# Editing a minibinder against a cyclic nucleotide-binding domain

A phenylalanine was the only aromatic residue at the site studied on the target, a cyclic nucleotide-binding domain-containing protein from Paraburkholderia sp. It sat on a strand, among mostly aliphatic side chains. With no laboratory measurements, all structures and outcomes came from computational prediction.

Target sequence: SEVVRIAEFGPGDYICFQGDPRSPLVLVISGQLRTSTLSEDGRENPGRVINPGQSGGEPPILDDSTSRRNIVAAKTSTVVLFSRSHAGQVLNEPDVSRAKPRAGHSA

Starting 76-residue binder: SDKKIKEIKKIAKQVVKDFKENRKNKDEDDETIKSFKIAVGQLIKILAEEFGIDPKDYKKLLEEFSKYVEEIMKKR

The two are predicted to dock like this:
Amino acid sequence: SEVVRIAEFGPGDYICFQGDPRSPLVLVISGQLRTSTLSEDGRENPGRVINPGQSGGEPPILDDSTSRRNIVAAKTSTVVLFSRSHAGQVLNEPDVSRAKPRAGHSA
Amino acid sequence: SDKKIKEIKKIAKQVVKDFKENRKNKDEDDETIKSFKIAVGQLIKILAEEFGIDPKDYKKLLEEFSKYVEEIMKKR
Repeated sequence: SEVVRIAEFGPGDYICFQGDPRSPLVLVISGQLRTSTLSEDGRENPGRVINPGQSGGEPPILDDSTSRRNIVAAKTSTVVLFSRSHAGQVLNEPDVSRAKPRAGHSA
Repeated sequence: SDKKIKEIKKIAKQVVKDFKENRKNKDEDDETIKSFKIAVGQLIKILAEEFGIDPKDYKKLLEEFSKYVEEIMKKR
């Protein structure tokens, strides 16, 4: 349930920053996103455009993946964020933390 | 394999259920439902490609899932 979120972003909003760990997979429902990279001279160089029905972000990566690019909303956009960090449970593994025999924990 | 296809379908079903639950108290227009359907199809394609599933197999999965989404969203 908390693996998938629906969110809205306005023009110029960053969905993720180059260098961020735990990048989500981003699916565009409406609007438009674009990628960019920061070069050594401090300029942001545009990458590709991401339109409705397309995806951006890092491919399925288990842990501590680092974003290679910024993802920025070019206009008002509604997206689905598919989180894969820390969970590790979405594609490959059972819910180990929840399945343990440990009854509640109140501390 | 067929197990990987079942897992993708299970994930996509969960996404559809979460979306419907998230939007239950809001009027859903046809454009939003259409866009969501396309986005979930893209999710299926991405997961299938990551698992190395033959394009012929996930194309069929996309068609079956499209009918499933219509079924679920039609039950308003």

Initially, the binder's first helix lay against target Val4, Ile6, Phe82 and Val90, and its second reached target Leu25, Leu27, Ile29, Gly53, Pro60 and Leu91. Each trial edited the working design, the best one up to that point.

## Trial 1: p.Asp29Ser + p.Ser35Asn

Binder Asp29, in a loop, had no stable target contact, while Ser35 in helix 2 packed against target Ile29 and hydrogen-bonded to its backbone. When the pair was modeled, the complex was stabilized, and both edits were kept. Ser29 remained uninvolved and Asn35 met target Pro52. The binder shifted, bringing Gln14 onto target Val4 and Lys26 into a salt bridge with target Glu8. This repositioning may explain the gain, which neither edit could claim alone.

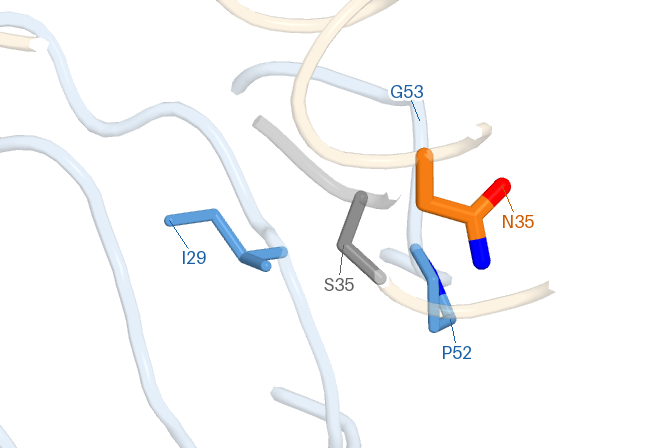
Close-up of p.Ser35Asn near target Ile29, Pro52 and Gly53, with the old side chain gray, the new one orange and target residues blue. These views use one predicted model apiece and draw its polar contacts as dashes; the text goes by what most predictions agree on, which may be fewer bonds.

## Trial 2: p.Phe36Ala

Binder Phe36 in helix 2 rested on target Ile29. Per the model, alanine there probably impaired recognition severely, and it was discarded. No reliable binding arrangement emerged. A methyl group presumably could not replace the ring's cover over the hydrophobic isoleucine.

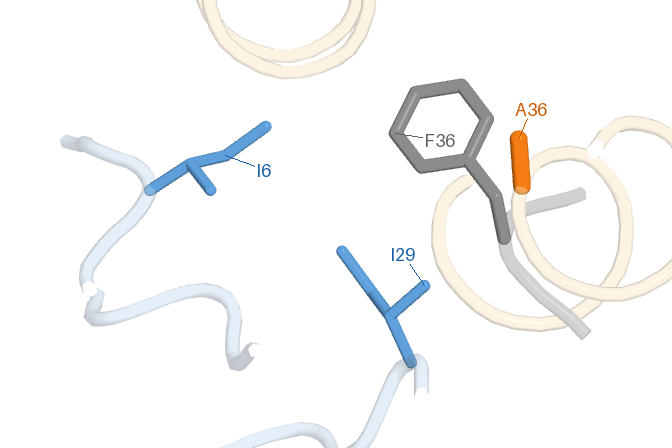
The p.Phe36Ala variant overlaid on the earlier pose, with target Ile6 and Ile29.

## Trial 3: p.Gln42Tyr + p.Leu43Phe

In helix 2, binder Gln42 hydrogen-bonded to the backbone of target Gly53, and Leu43 contacted target Leu27 and Phe82. The variant was predicted to perform far worse than the working design and was set aside. Its placement was uncertain. Two adjacent rings may have crowded the target's strands, though their effects were not separated.

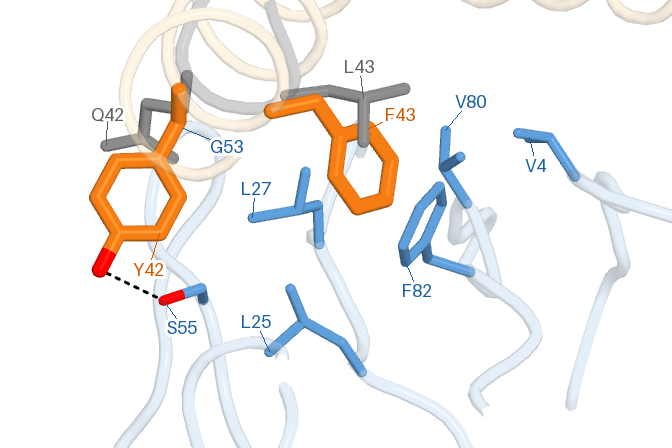
The p.Gln42Tyr + p.Leu43Phe edits near target Leu27, Gly53 and Phe82.

## Trial 4: p.Val15Gln + p.Asn35Ala

Binder Val15 in helix 1 touched target Val4 and Val80, and Asn35 touched target Pro52. The variant was dropped, as its predicted binding was much weaker. The model could not place it dependably. A polar amide between two valines, lost packing against the proline, or both could have been responsible.

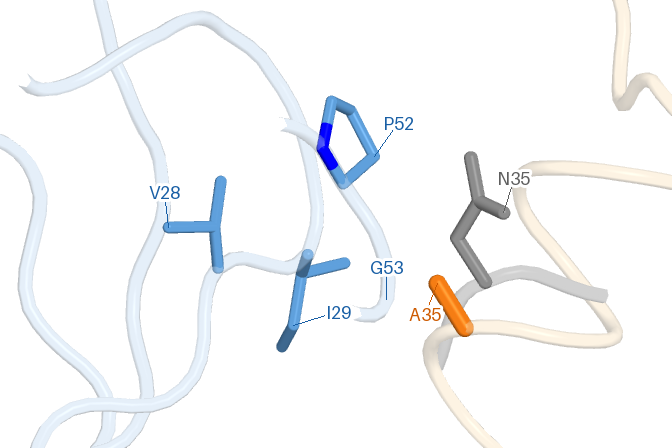
The p.Asn35Ala edit beside target Val28, Ile29, Pro52 and Gly53.

## Trial 5: p.Lys3His + p.Ile11Lys

In helix 1, binder Lys3 formed a salt bridge with target Asp95, while Ile11 lay against target Val4 and Phe82. When these edits were modeled, the complex was strongly destabilized, and neither was kept. No convincing pose remained. Burying lysine on a nonpolar surface would be costly, but mostly neutral histidine could also have forfeited the salt bridge.

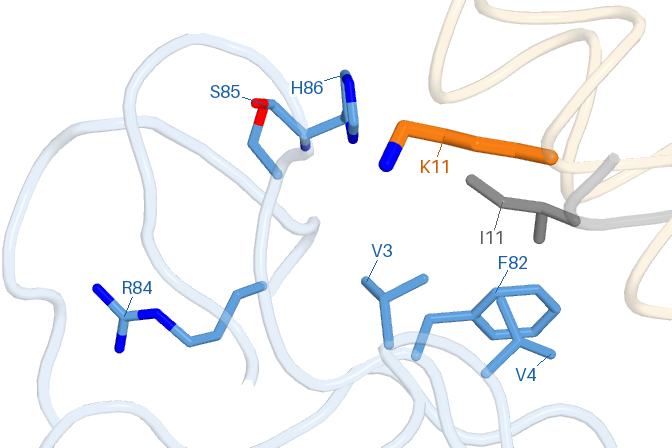
The p.Ile11Lys edit near target Val3, Val4, Phe82 and Arg84.

## Trial 6: p.Asn35Gln

Binder Asn35 packed against target Pro52. Per the model, glutamine probably impaired recognition severely, so asparagine stayed. The variant had no trustworthy pose. Since the edit preserved the amide and added just a methylene, space beside the proline was probably limited.

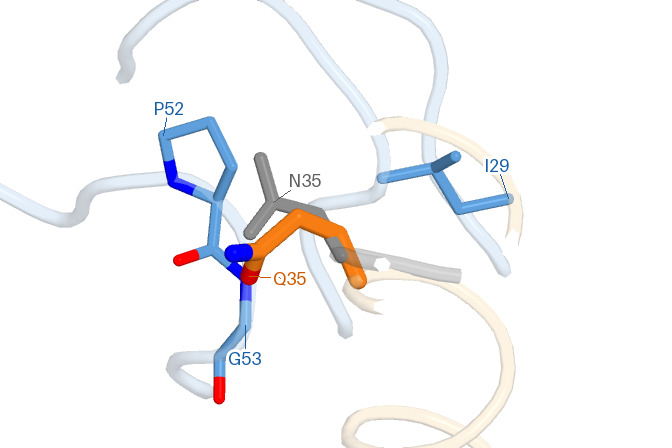
The p.Asn35Gln edit beside target Ile29, Pro52 and Gly53.

## Trial 7: p.Lys3Phe + p.Phe19Met

Binder Lys3 paired with target Asp95, and Phe19 in helix 1 covered target Ile6 and Ile29. The variant performed far worse than the working design in the prediction and was rejected. Its binding position was unresolved. Flexible methionine may have covered the isoleucines less well than a ring, but the lost lysine charge was an equally possible cause.

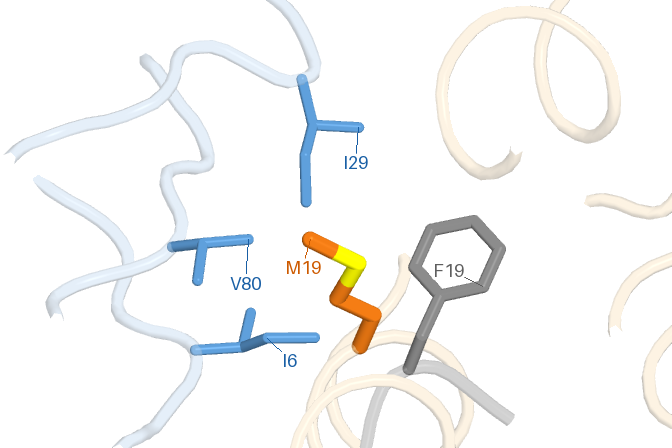
The p.Phe19Met edit overlaid on the earlier pose, with target Ile6, Ile29 and Val80.

## Trial 8: p.Gln42Tyr + p.Phe51Asp

Binder Gln42 bonded to the backbone of target Gly53, while Phe51 in helix 2 contacted target Val90 and Leu91. This variant was dropped for much poorer predicted binding, with no dependable pose. A carboxylate would be ill suited to those nonpolar helix residues. Tyr42 had now appeared in two unfavorable pairs, making it suspect, although it was never tested alone.

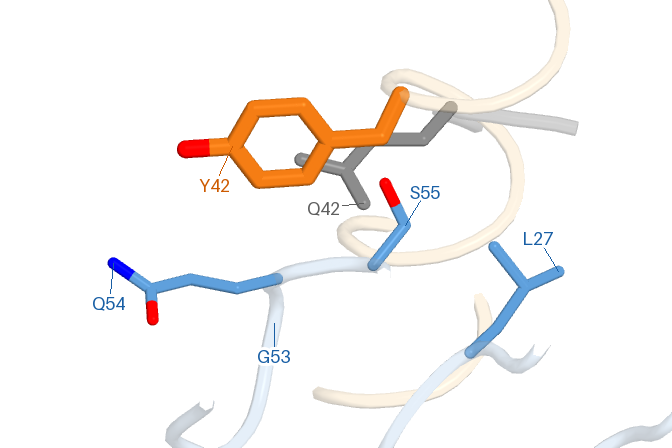
The p.Gln42Tyr edit near target Leu27, Gly53, Gln54 and Ser55.

## Trial 9: p.Lys4Glu + p.Asp18Leu

In helix 1, binder Lys4 had no persistent target contact, and Asp18 touched target Ile6. When the pair was modeled, the complex was essentially unaffected, and the working design stood. Glu4 stayed free, while Leu18 reached target Val4 as well as Ile6. The added nonpolar contact apparently brought little, unless the charge reversal offset it.

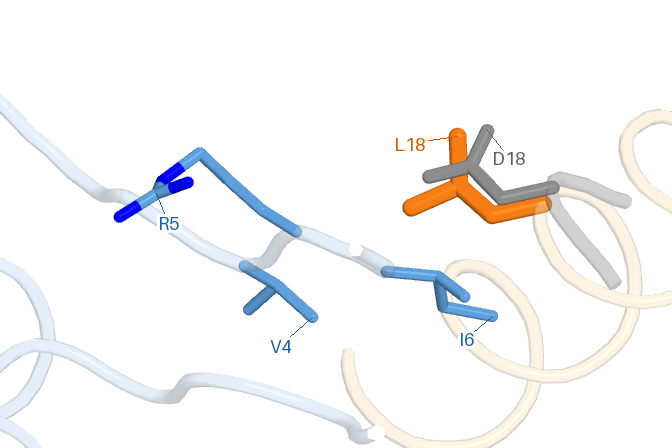
The p.Asp18Leu edit beside target Val4, Arg5 and Ile6.

## Trial 10: p.Glu7Asp

Binder Glu7 in helix 1 lay against target Val90. Per the model, aspartate probably enhanced recognition, and it was carried forward. Asp7 met target Leu91 in a shifted pose. Binder Lys10 and Ile11 now packed against target Val90, with Lys10 also hydrogen-bonding to its backbone, while Gln14 left target Val4 and Val15 left target Val80. The shorter side chain may have let helix 1 settle closer to the target's helix.

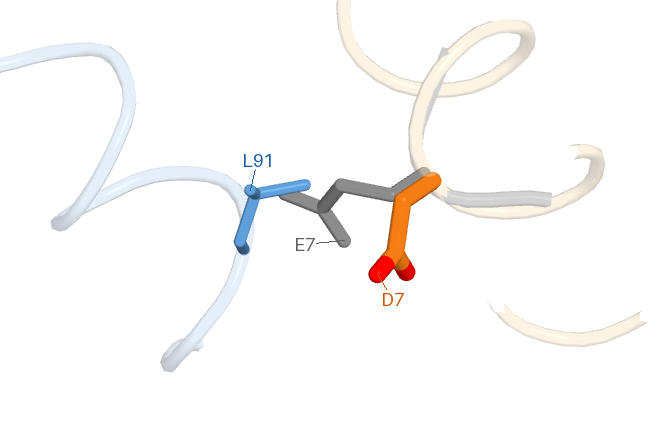
The p.Glu7Asp edit beside target Leu91, with the old binder overlaid on the new pose.

## Trial 11: p.Ala39Asn + p.Lys75Tyr

Binder Ala39 in helix 2 only grazed target Leu27, Ile29 and Gly53, and Lys75 in the terminal loop had no lasting contact. The variant was predicted to perform far worse than the working design and was discarded. It lacked a credible pose. An amide without hydrogen-bond partners in that nonpolar space seemed the likelier cause, though the edits were not isolated.

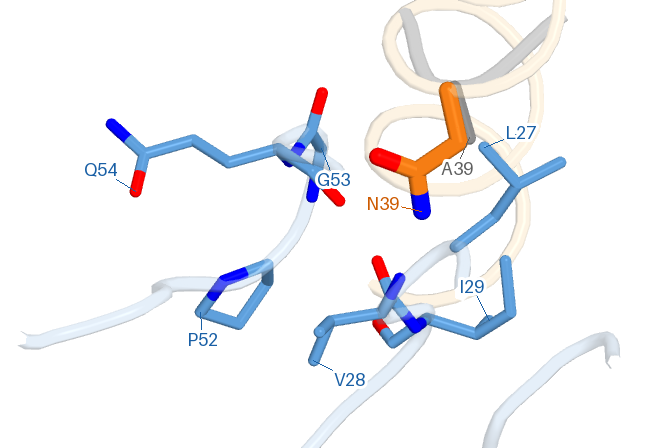
The p.Ala39Asn edit overlaid on the earlier pose, with target Leu27, Ile29 and Gly53.

## Trial 12: p.Glu64Pro

Binder Glu64 in helix 3 made no regular contact with the target. The proline variant was dropped for weaker predicted binding. Pro64 made no contact either, but binder Glu50 lost its packing against target Pro59. Proline lacks a backbone hydrogen-bond donor and may have distorted helix 3, disturbing the interface indirectly.

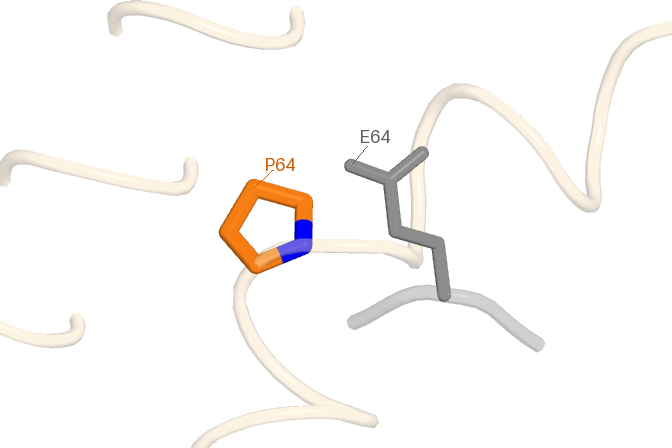
The p.Glu64Pro edit, with the old binder overlaid on the new pose and no target residue near enough to draw.

## Trial 13: p.Asp18His

Binder Asp18 now rested on target Val4. When histidine was modeled there, the complex was strongly destabilized, so aspartate was retained. His18 touched target Val4 and Ile6, binder Asn22 lost target Ile6, and binder Phe51 moved from target Ile61 to Leu62. These contacts did not explain so large a loss, since leucine had reached the same residues without evident harm.

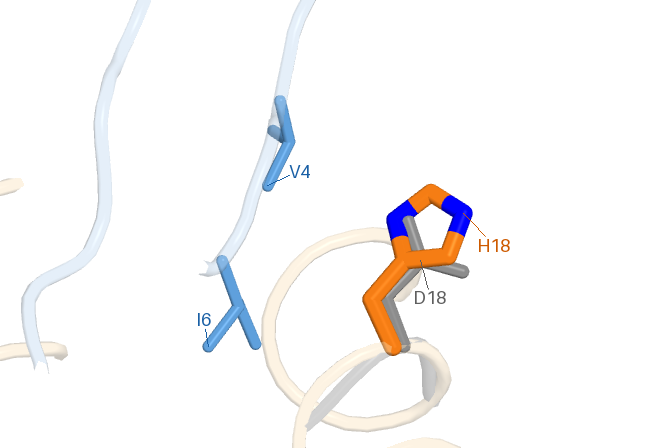
The p.Asp18His edit near target Val4 and Ile6, with the old binder overlaid on the new pose.

## Trial 14: p.Asp7Glu + p.Tyr68Arg

Binder Asp7 contacted target Leu91, whereas Tyr68 in helix 3 had no stable contact. Per the model, the pair probably impaired recognition, and it was not kept. Neither new residue engaged the target. The pose shifted, and binder Lys10 and Ile11 left target Val90, although Gln14, Asp18 and Gln42 regained target Val4, Ile6 and Gly53, respectively. This largely mirrored trial 10, implicating glutamate without excluding an effect of arginine.

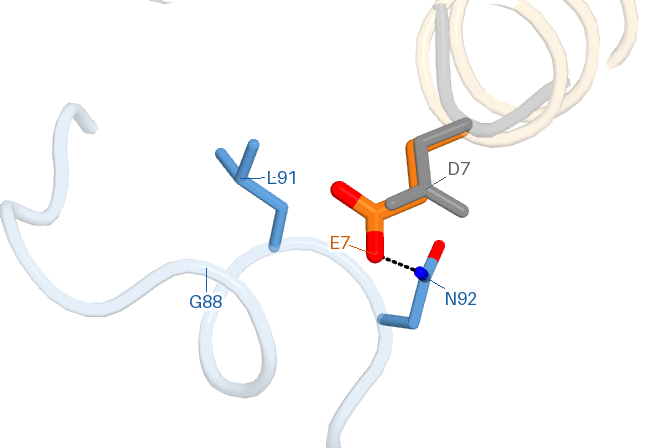
The p.Asp7Glu edit near target Gly88, Leu91 and Asn92, with the old binder overlaid on the new pose.

## Trial 15: p.Gln14Glu + p.Ala39Val

Binder Gln14 in helix 1 touched target Val3, and Ala39 scarcely reached target Leu27, Ile29 and Gly53. The variant was predicted to outperform the working design and replaced it. Glu14 hydrogen-bonded to target Ser1, and Val39 packed against target Leu27, Ile29 and Val80, plausibly filling a nonpolar gap. Either edit could have contributed.

The binder also shifted. Val15 regained target Val80, Phe51 reached target Leu91, and Asp18 bonded to the backbone of target Ile6. Binder Lys10 and Ile11 lost target Val90, so those contacts appeared dispensable.

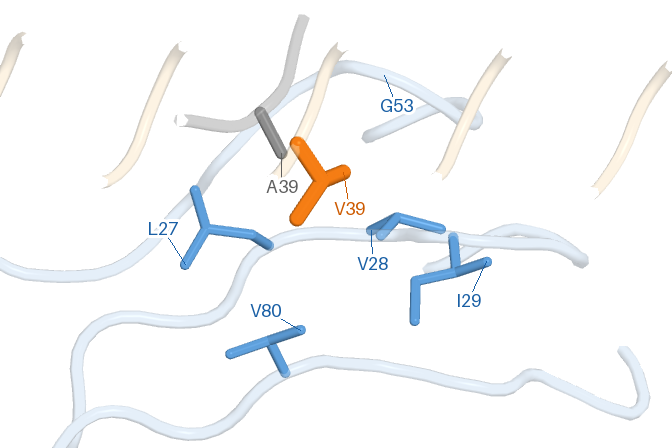
The p.Ala39Val edit among target Leu27, Ile29, Gly53 and Val80.

## Trial 16: p.Asp7Phe + p.Arg76Asn

Binder Asp7 lay against target Leu91, and the terminal Arg76 had no persistent contact. This variant was kept for its stronger predicted binding. Phe7 nestled among target Phe82, Ala87, Val90 and Leu91, while Asn76 remained uninvolved. Binder Lys3 gained packing and a backbone hydrogen bond with target Leu91, and Glu14 reached target Val4. The ring probably suited this hydrophobic cluster better than either acid, though it was not tested alone.

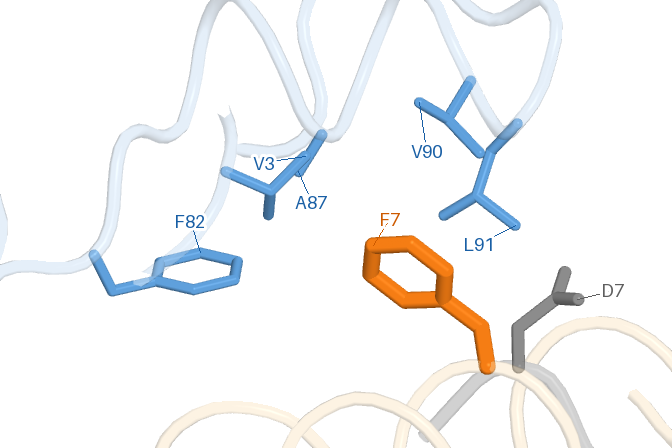
The p.Asp7Phe edit among target Phe82, Ala87, Val90 and Leu91.

## The final design

The trial 16 variant was the overall best, with a confidently modeled interface and far better predicted binding than the start. It carried p.Glu7Phe + p.Gln14Glu + p.Asp29Ser + p.Ser35Asn + p.Ala39Val + p.Arg76Asn.

Final sequence: SDKKIKFIKKIAKEVVKDFKENRKNKDESDETIKNFKIVVGQLIKILAEEFGIDPKDYKKLLEEFSKYVEEIMKKN

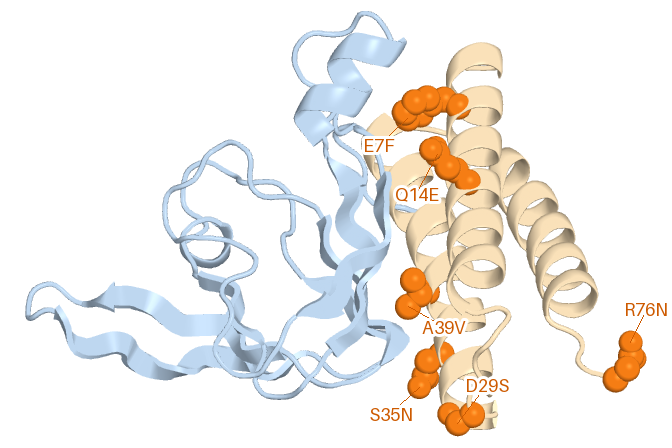
The final complex, with the target pale blue, the binder pale orange and side chains that differ from the start as orange spheres.

## What the predictions favored for this target

The predictions favored continuous nonpolar cover. Binder Phe7, Ile11, Leu43 and Leu47 surrounded target Phe82, and Phe51 met target Leu91 and Val96. Binder Phe19 and Phe36 covered target Ile29, while the compact Val15 and Val39 fitted against target Val80 and its neighbors. At binder position 35, asparagine suited the space beside target Pro52.

Polar residues served at the rim. Binder Lys3, Glu14 and Asp18 made hydrogen bonds, and Lys4, Lys26 and Glu50 formed salt bridges with target Glu93, Glu8 and Arg84, respectively.

Single edits argued against alanine at binder position 36, glutamine at 35, histidine at 18 and proline within helix 3. Paired edits more tentatively disfavored polar or charged residues at 11, 15, 39 and 51, rings at 42 and 43, and replacing Lys3 or Phe19.